Engineer: The target is the transcription antitermination factor NusB from Lactobacillus: MNQHESRKVAMQAVYLANQELDLSAEDVEAKVVATLNLKQLSAYSKKLVEGVLENREDLQSELTNHLKKGWRLERVSQIVVAIMEVALFEIK

The starting design is a 64-residue minibinder: QSIEELIEELKKELIAFINQLISYASIKGEKGKAKIAKELVKRAKEYLDDDFDEIVKNAVKLNQ

Co-folded model of the target and the binder:
């Protein structure tokens, strides 16, 4: 699995984690593997998922700082937030 | 709501987010943030072009 595909899998995993806050990273990863019929997550996908989840508050705060007054991250669809969280983590 | 309608709605949301980032990338005096915003724009546009439909469809599967 190349890095581009690894990023897509990570975004979907972060989306799930943001929807089901009581799941551990391990549980999120297992559900993604099962639901999307993957053999396993790549090492890069795991790094992205776990990195985003460990830094979620800081990442969301930084994303909010890039929004105009009156825009709130809570109003943004969770899949869009997940895409941006993975992208921001990877850039940093 | 059909999956195709959901995808289009979410694309509009991502485009709106990208436009916020583009505006922010133009602001003087915050060079580090402008650089991050420009890179986020580049990456978000890549996902709009080819991958967004798949990402949304798989996200729907994960919710079920």
């Amino acid at each position: 699995m190349n890095q581009h595909e690894s990023r897509k899998v990570a975004m979907q995993a972060v989306y799930l984690a943001n929807q089901e806050l009581d799941l551990s990273a391990e549980d999120v990863e297992a559900k993604v593997v099962a639901t999307l019929n993957l053999k396993q997550l790549s090492a890069y996908s795991k790094k992205l998922v776990e990195g985003v989840l460990e830094n979620r508050e800081d990442l969301q705060s930084e994303l909010t700082n890039h929004l105009k007054k009156g825009w709130r991250l809570e109003r943004v669809s969770q899949i869009v937030v997940a895409i941006m969280e993975v992208a921001l983590f990877e850039i940093k | 709501q059909s999956i195709e309608e959901l995808i289009e709605e979410l694309k509009k949301e991502l485009i709106a987010f990208i436009n916020q980032l583009i505006s922010y990338a133009s602001i003087k005096g915050e060079k580090g943030k402008a650089k991050i915003a420009k890179e986020l724009v580049k990456r978000a546009k890549e996902y709009l072009d080819d991958d967004f439909d798949e990402i949304v469809k798989n996200a729907v599967k994960l919710n079920q």

Where does it sit?

Analyst: Its three helices cover a mostly helical site. The first lies along the target's His66 to Val80 stretch, the second against Met84 to Ile91, and the third across His4 to Gln19, reaching Thr35. Every structure here is modelled, and every effect on binding is computed rather than measured.

Engineer: What do Phe17Val in the binder's first helix and Ala37His in its second do?

Analyst: The pair is expected to hurt. Phe17 lies among the target's Leu63, Leu67, Leu73, Val76 and Met84, while valine only grazes that patch. His37 adds hydrogen bonds to target His66, which apparently cannot make up for the lost hydrophobic bulk.

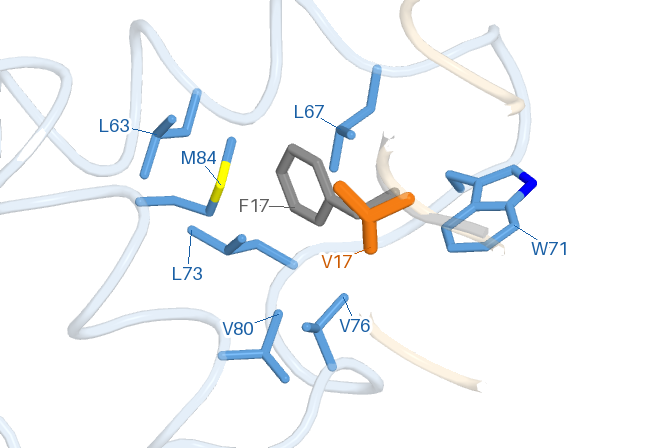
Phe17Val near target Leu67, Val76 and Met84, with the old side chain gray, the new one orange and target residues blue. Dashes in these pictures mark polar contacts in a single prediction; the description keeps to bonds found in a majority of the models.

Engineer: And Ala59Tyr with Leu62Thr, in the third helix?

Analyst: Predicted binding is sharply reduced, and the variant cannot be placed reliably. Ala59 originally touches target Tyr15 and Ile79, and Leu62 touches Gln12, Val32 and Thr35. Tyrosine may be too large, or threonine too short and polar.

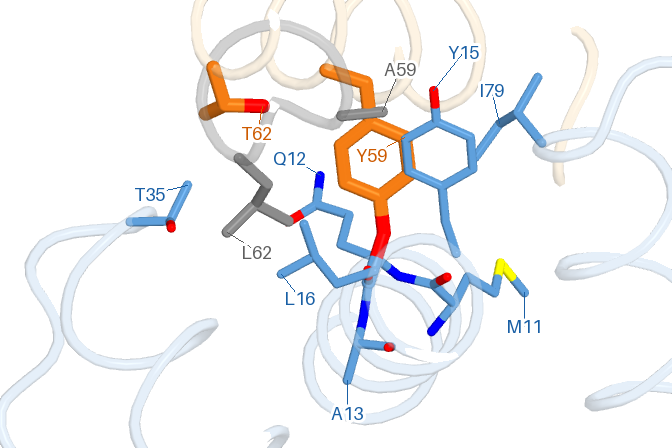
Ala59Tyr and Leu62Thr near target Gln12, Tyr15, Thr35 and Ile79.

Engineer: What about Tyr24Phe in the first helix with Glu46Phe in the second?

Analyst: They are predicted to be beneficial, and become the running best. Phe24 keeps tyrosine's contact with target His66, while Phe46 reaches target His4, where glutamate had no steady partner. Added nonpolar contact may explain it, but neither mutation can be credited alone.

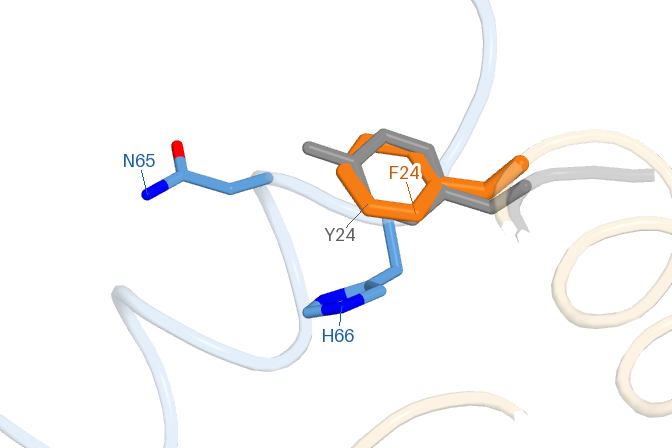
Tyr24Phe beside target Asn65 and His66.

Engineer: How does Glu13Ala with Arg43Ala compare with that?

Analyst: It is expected to hurt badly, leaving no trustworthy binding mode. Alanine can reproduce neither the hydrogen bonds from first-helix Glu13 to target Ser77 nor the salt bridge from second-helix Arg43 to target Glu90. Either loss could be responsible.

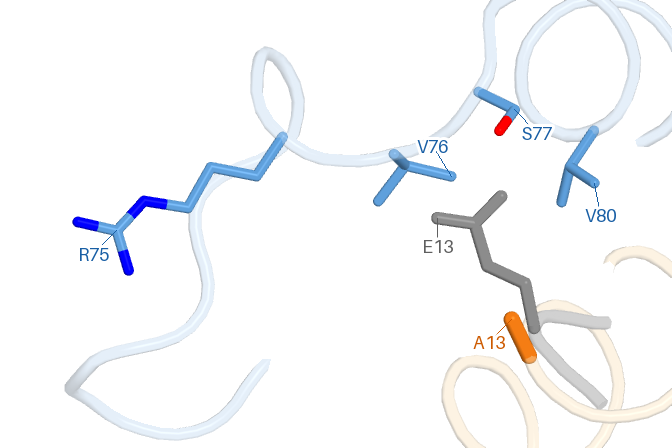
Glu13Ala near target Val76 and Ser77, with the variant laid onto the earlier design's pose.

Engineer: What does Ala59Ile do alone?

Analyst: Predicted binding is improved, so it carries forward. Isoleucine rests against target Gln12 and Tyr15, though alanine's backbone hydrogen bond to Gln12 goes. A medium aliphatic side chain probably fills this space better.

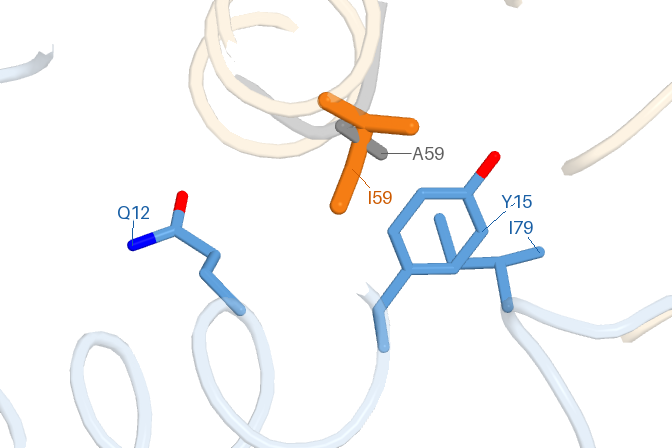
Ala59Ile near target Gln12, Tyr15 and Ile79.

Engineer: And Ser23Glu in the first helix with Asn63Met near the binder's end?

Analyst: This pair is expected to help, and joins the running best. Glu23 turns serine's hydrogen bond with target Lys68 into a salt bridge. Met63 gives up a hydrogen bond to target Tyr15 but lies against both Tyr15 and Gln19. Charge pairing and nonpolar contact may each contribute.

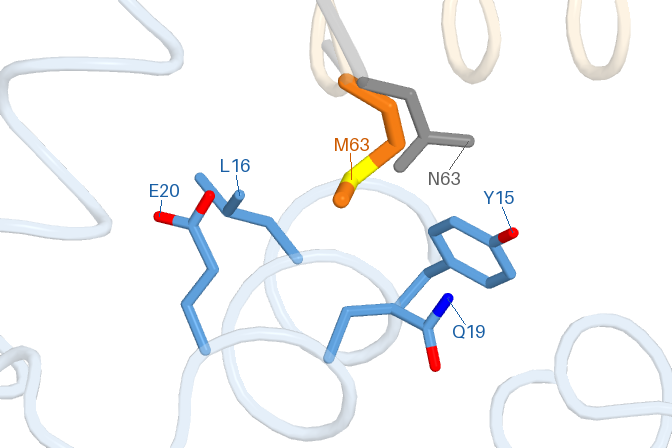
Asn63Met near target Tyr15, Leu16 and Gln19.

Engineer: How about Leu10Asn in the first helix with Asp50Asn in the third?

Analyst: Predicted binding is reduced. Position 10 trades hydrophobic contact with target Ile79 for a hydrogen bond to Ser77, which loses its bond to binder Glu13. Position 50 has no steady target contact either way, making Leu10Asn the likelier cause.

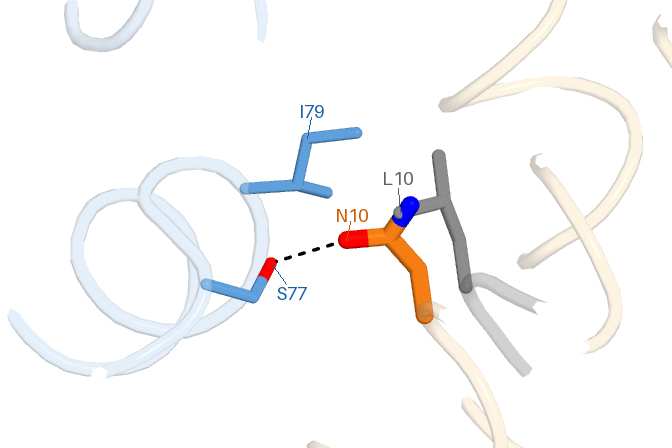
Leu10Asn near target Ser77 and Ile79.

Engineer: What happens with Asp51Gly, in the third helix?

Analyst: It is predicted to be neutral, and the running best stays. Asp51's hydrogen bond to target His4 and salt bridge to Lys8 vanish, as does binder Glu54's bridge to Lys8. Relieving repulsion from target Glu5 may offset those losses.

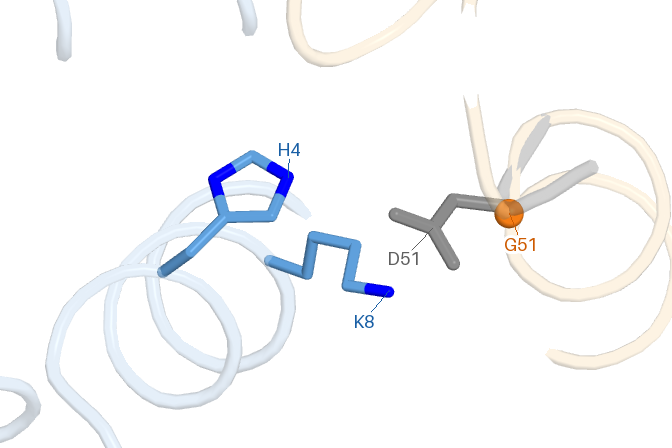
Asp51Gly near target His4 and Lys8.

Engineer: And Arg43Tyr?

Analyst: That is predicted to be deleterious. Tyrosine still touches target Ala87 and Ile91, but replaces the Glu90 salt bridge with a hydrogen bond. The charge pair seems worth having, even with the target's positive Arg7 nearby.

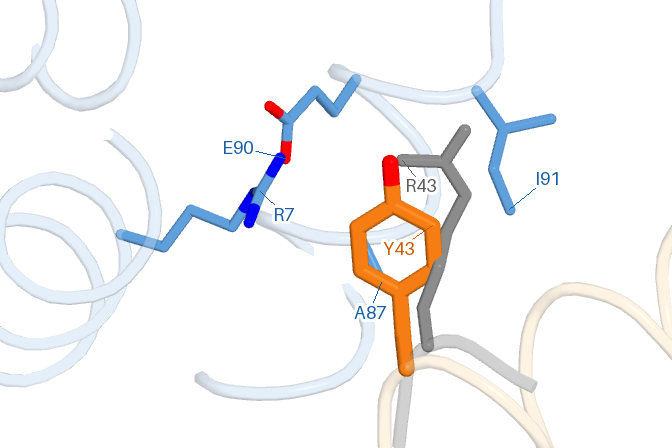
Arg43Tyr near target Arg7, Ala87, Glu90 and Ile91.

Engineer: What about Gln20Trp in the first helix with Phe46Leu?

Analyst: Predicted binding is greatly reduced. Gln20 hydrogen-bonds to the target backbone at His66 and Lys68. Tryptophan loses the Lys68 bond and contact with Trp71, and binder Glu23's salt bridge goes too. Position 46 only brushes target His4 with either residue, so I suspect the bulky tryptophan.

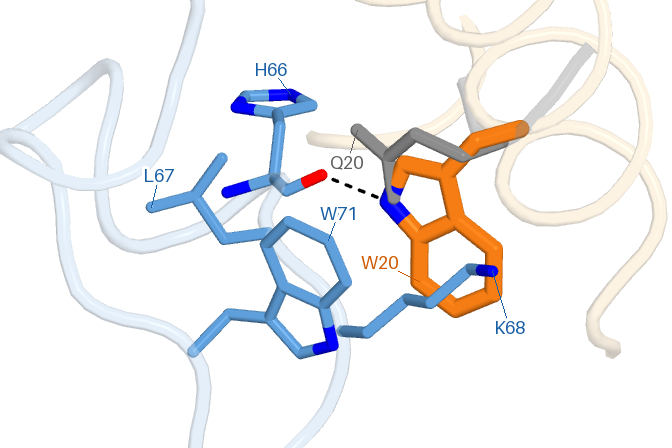
Gln20Trp near target His66, Leu67, Lys68 and Trp71.

Engineer: And Gln20Leu with Ile36His in the second helix?

Analyst: They are expected to hurt considerably. Leucine's side chain cannot hydrogen-bond to the target backbone and hardly reaches Lys68. His36 exchanges isoleucine's contact with target His66 for Ile91 and a hydrogen bond to Glu62, apparently without compensating.

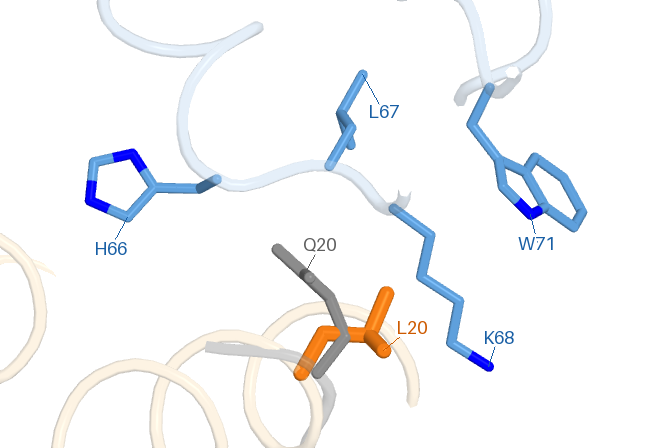
Gln20Leu near target His66, Leu67, Lys68 and Trp71.

Engineer: What about Gln20Asn with its neighbor Asn19Ala?

Analyst: Predicted binding is reduced. Asn20 keeps the backbone hydrogen bonds but no longer rests against target Leu67 and Trp71. Position 19 has no steady target partner before or after, which suggests glutamine's length matters as well as its amide.

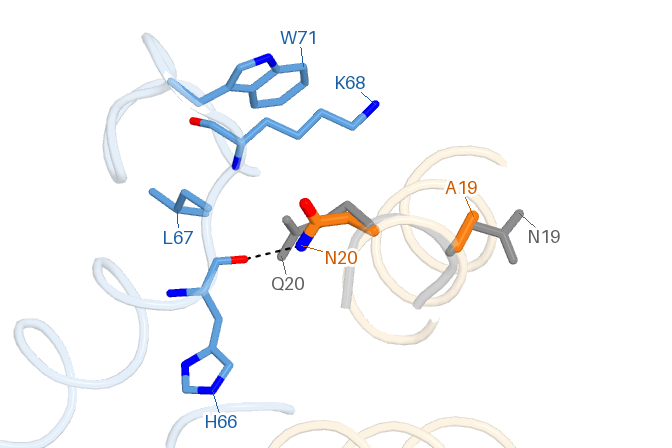
Gln20Asn and Asn19Ala, with target His66, Leu67, Lys68 and Trp71.

Engineer: How does Ile55Val fare in the third helix?

Analyst: Predicted binding is essentially unchanged, and the running best keeps isoleucine. Both residues touch target Lys8 and Met11, so the extra carbon seems dispensable.

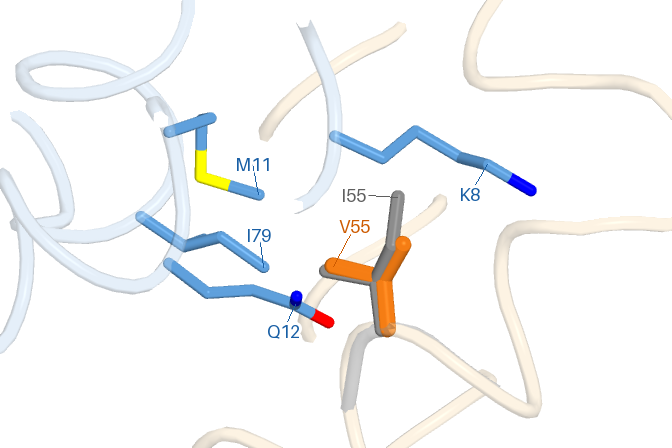
Ile55Val near target Lys8 and Met11.

Engineer: And Leu40Phe in the second helix?

Analyst: It is predicted to be strongly deleterious. Leu40 nestles among target Met84, Ala87, Leu88 and Ile91. Phenylalanine gains Leu63 but loses Ile91, while binder Leu14 and Gln20 lose contacts with target Val80, His66 and Leu67. The ring probably disturbs the first helix's seating.

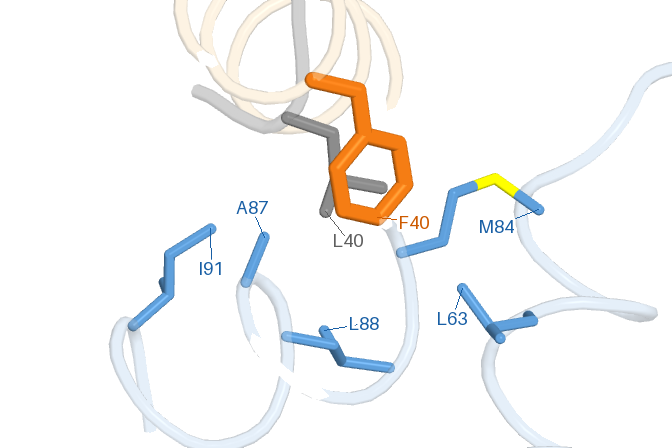
Leu40Phe near target Leu63, Met84, Ala87, Leu88 and Ile91.

Engineer: What does Leu62Met do?

Analyst: It is predicted to be neutral and is not carried forward. Methionine keeps leucine's contacts with target Gln12, Val32 and Thr35 and adds Leu16. Either long nonpolar side chain appears to serve.

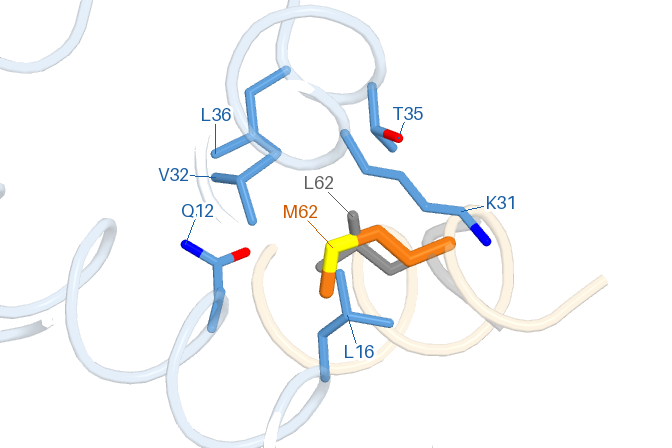
Leu62Met near target Gln12, Leu16, Val32 and Thr35.

Engineer: And Phe46His with Asp51Thr?

Analyst: Together they are expected to hurt a lot. Thr51 still touches target Lys8 but loses the salt bridge and the His4 hydrogen bond, while His46, like phenylalanine, just skims His4. Glycine at 51 loses those bonds harmlessly, so the local contacts don't explain this result.

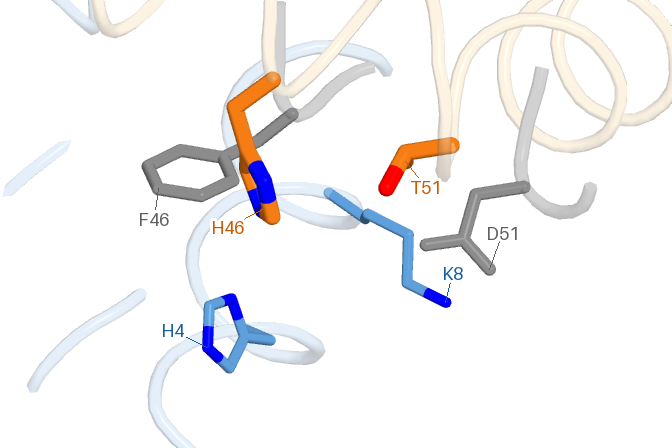
Asp51Thr and Phe46His near target His4 and Lys8.

Engineer: What about Phe17Leu with Phe52Leu in the third helix?

Analyst: Predicted binding is heavily reduced. Phe17 now spans target Leu67, Trp71, Val76, Val80 and Met84, of which leucine keeps only Met84. Position 52 also loses target Ile79. As with valine at 17, smaller side chains seem to leave hydrophobic surface uncovered.

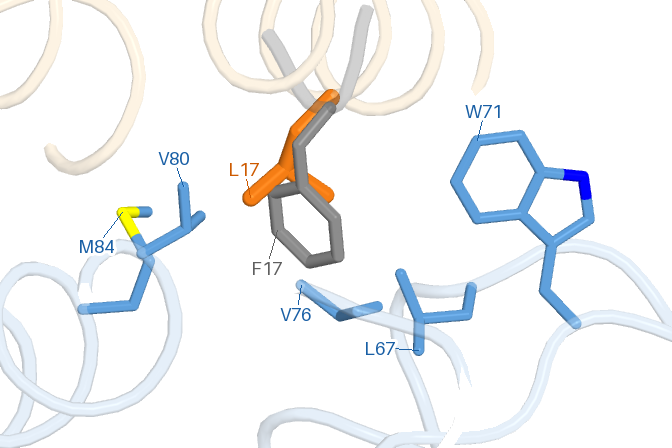
Phe17Leu near target Leu67, Trp71, Val76, Val80 and Met84.

Engineer: And Ile36Ala with Arg43His?

Analyst: The pair is predicted to be highly deleterious. Ala36 still touches target His66, but His43 lies against Glu90 without arginine's salt bridge. That fits the tyrosine result, though trimming position 36 may add to the cost.

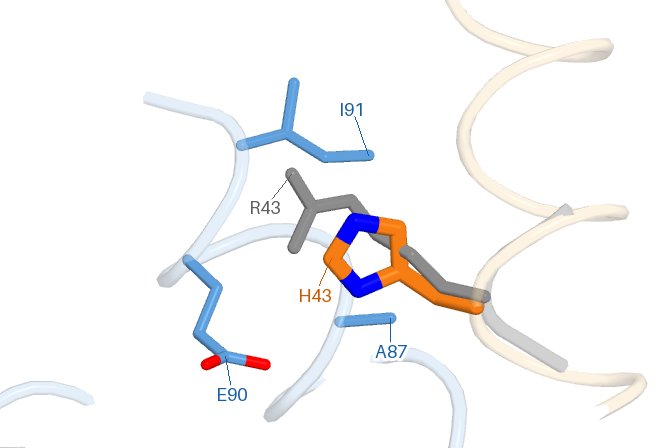
Arg43His near target Ala87, Glu90 and Ile91.

Engineer: What about Arg43Phe with Leu62Thr?

Analyst: They are expected to hurt severely, and the binder's placement becomes uncertain. Phenylalanine cannot pair with target Glu90, and threonine has less reach than leucine toward Val32 and Thr35. Leu62Thr also appears in an earlier variant with no reliable placement, but never alone.

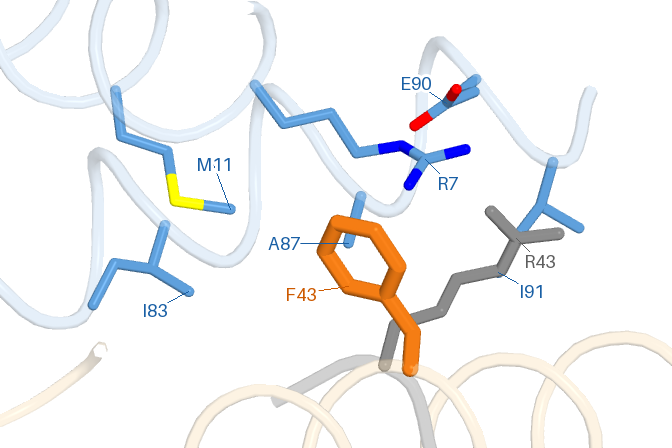
Arg43Phe near target Arg7, Ala87, Glu90 and Ile91.

Engineer: Which design comes out best overall?

Analyst: The one carrying Ser23Glu, Tyr24Phe, Glu46Phe, Ala59Ile and Asn63Met. Its predicted binding is greatly improved over the start, and its interface is modelled with confidence. Its sequence is: QSIEELIEELKKELIAFINQLIEFASIKGEKGKAKIAKELVKRAKFYLDDDFDEIVKNIVKLMQ

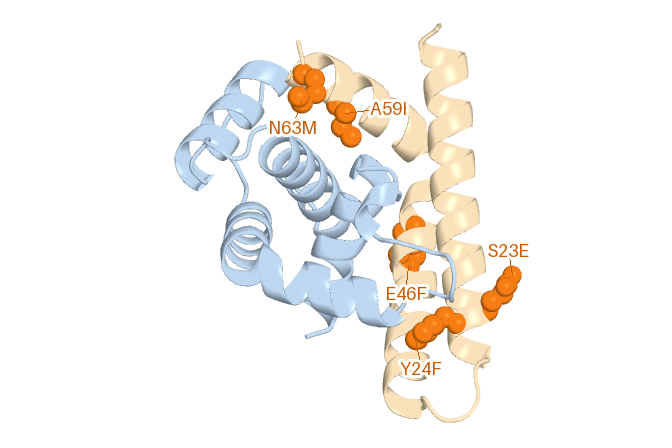
The final complex, with the target pale blue, the binder pale orange and side chains that differ from the start as orange spheres.

Engineer: So what does this target want from a binder?

Analyst: The predictions favor a closely fitted hydrophobic center: binder Phe17 over the target's Leu67 to Met84 patch, Leu40 by Ala87 and Leu88, and Leu10 and Ile59 by Ile79 and Tyr15. Around it, they favor Gln20 bonding to the target backbone, Arg43 pairing with Glu90, and probably Glu13 at Ser77. Glu23, Phe24, Phe46 and Met63 are supported only as parts of pairs.

Position 55 accepts valine, 62 methionine and 51 glycine. The predictions argue against a ring at 40, losing the charge at 43 and, with less certainty from paired mutations, shrinking 17, replacing the glutamine at 20, or putting short polar residues at 10 and 62.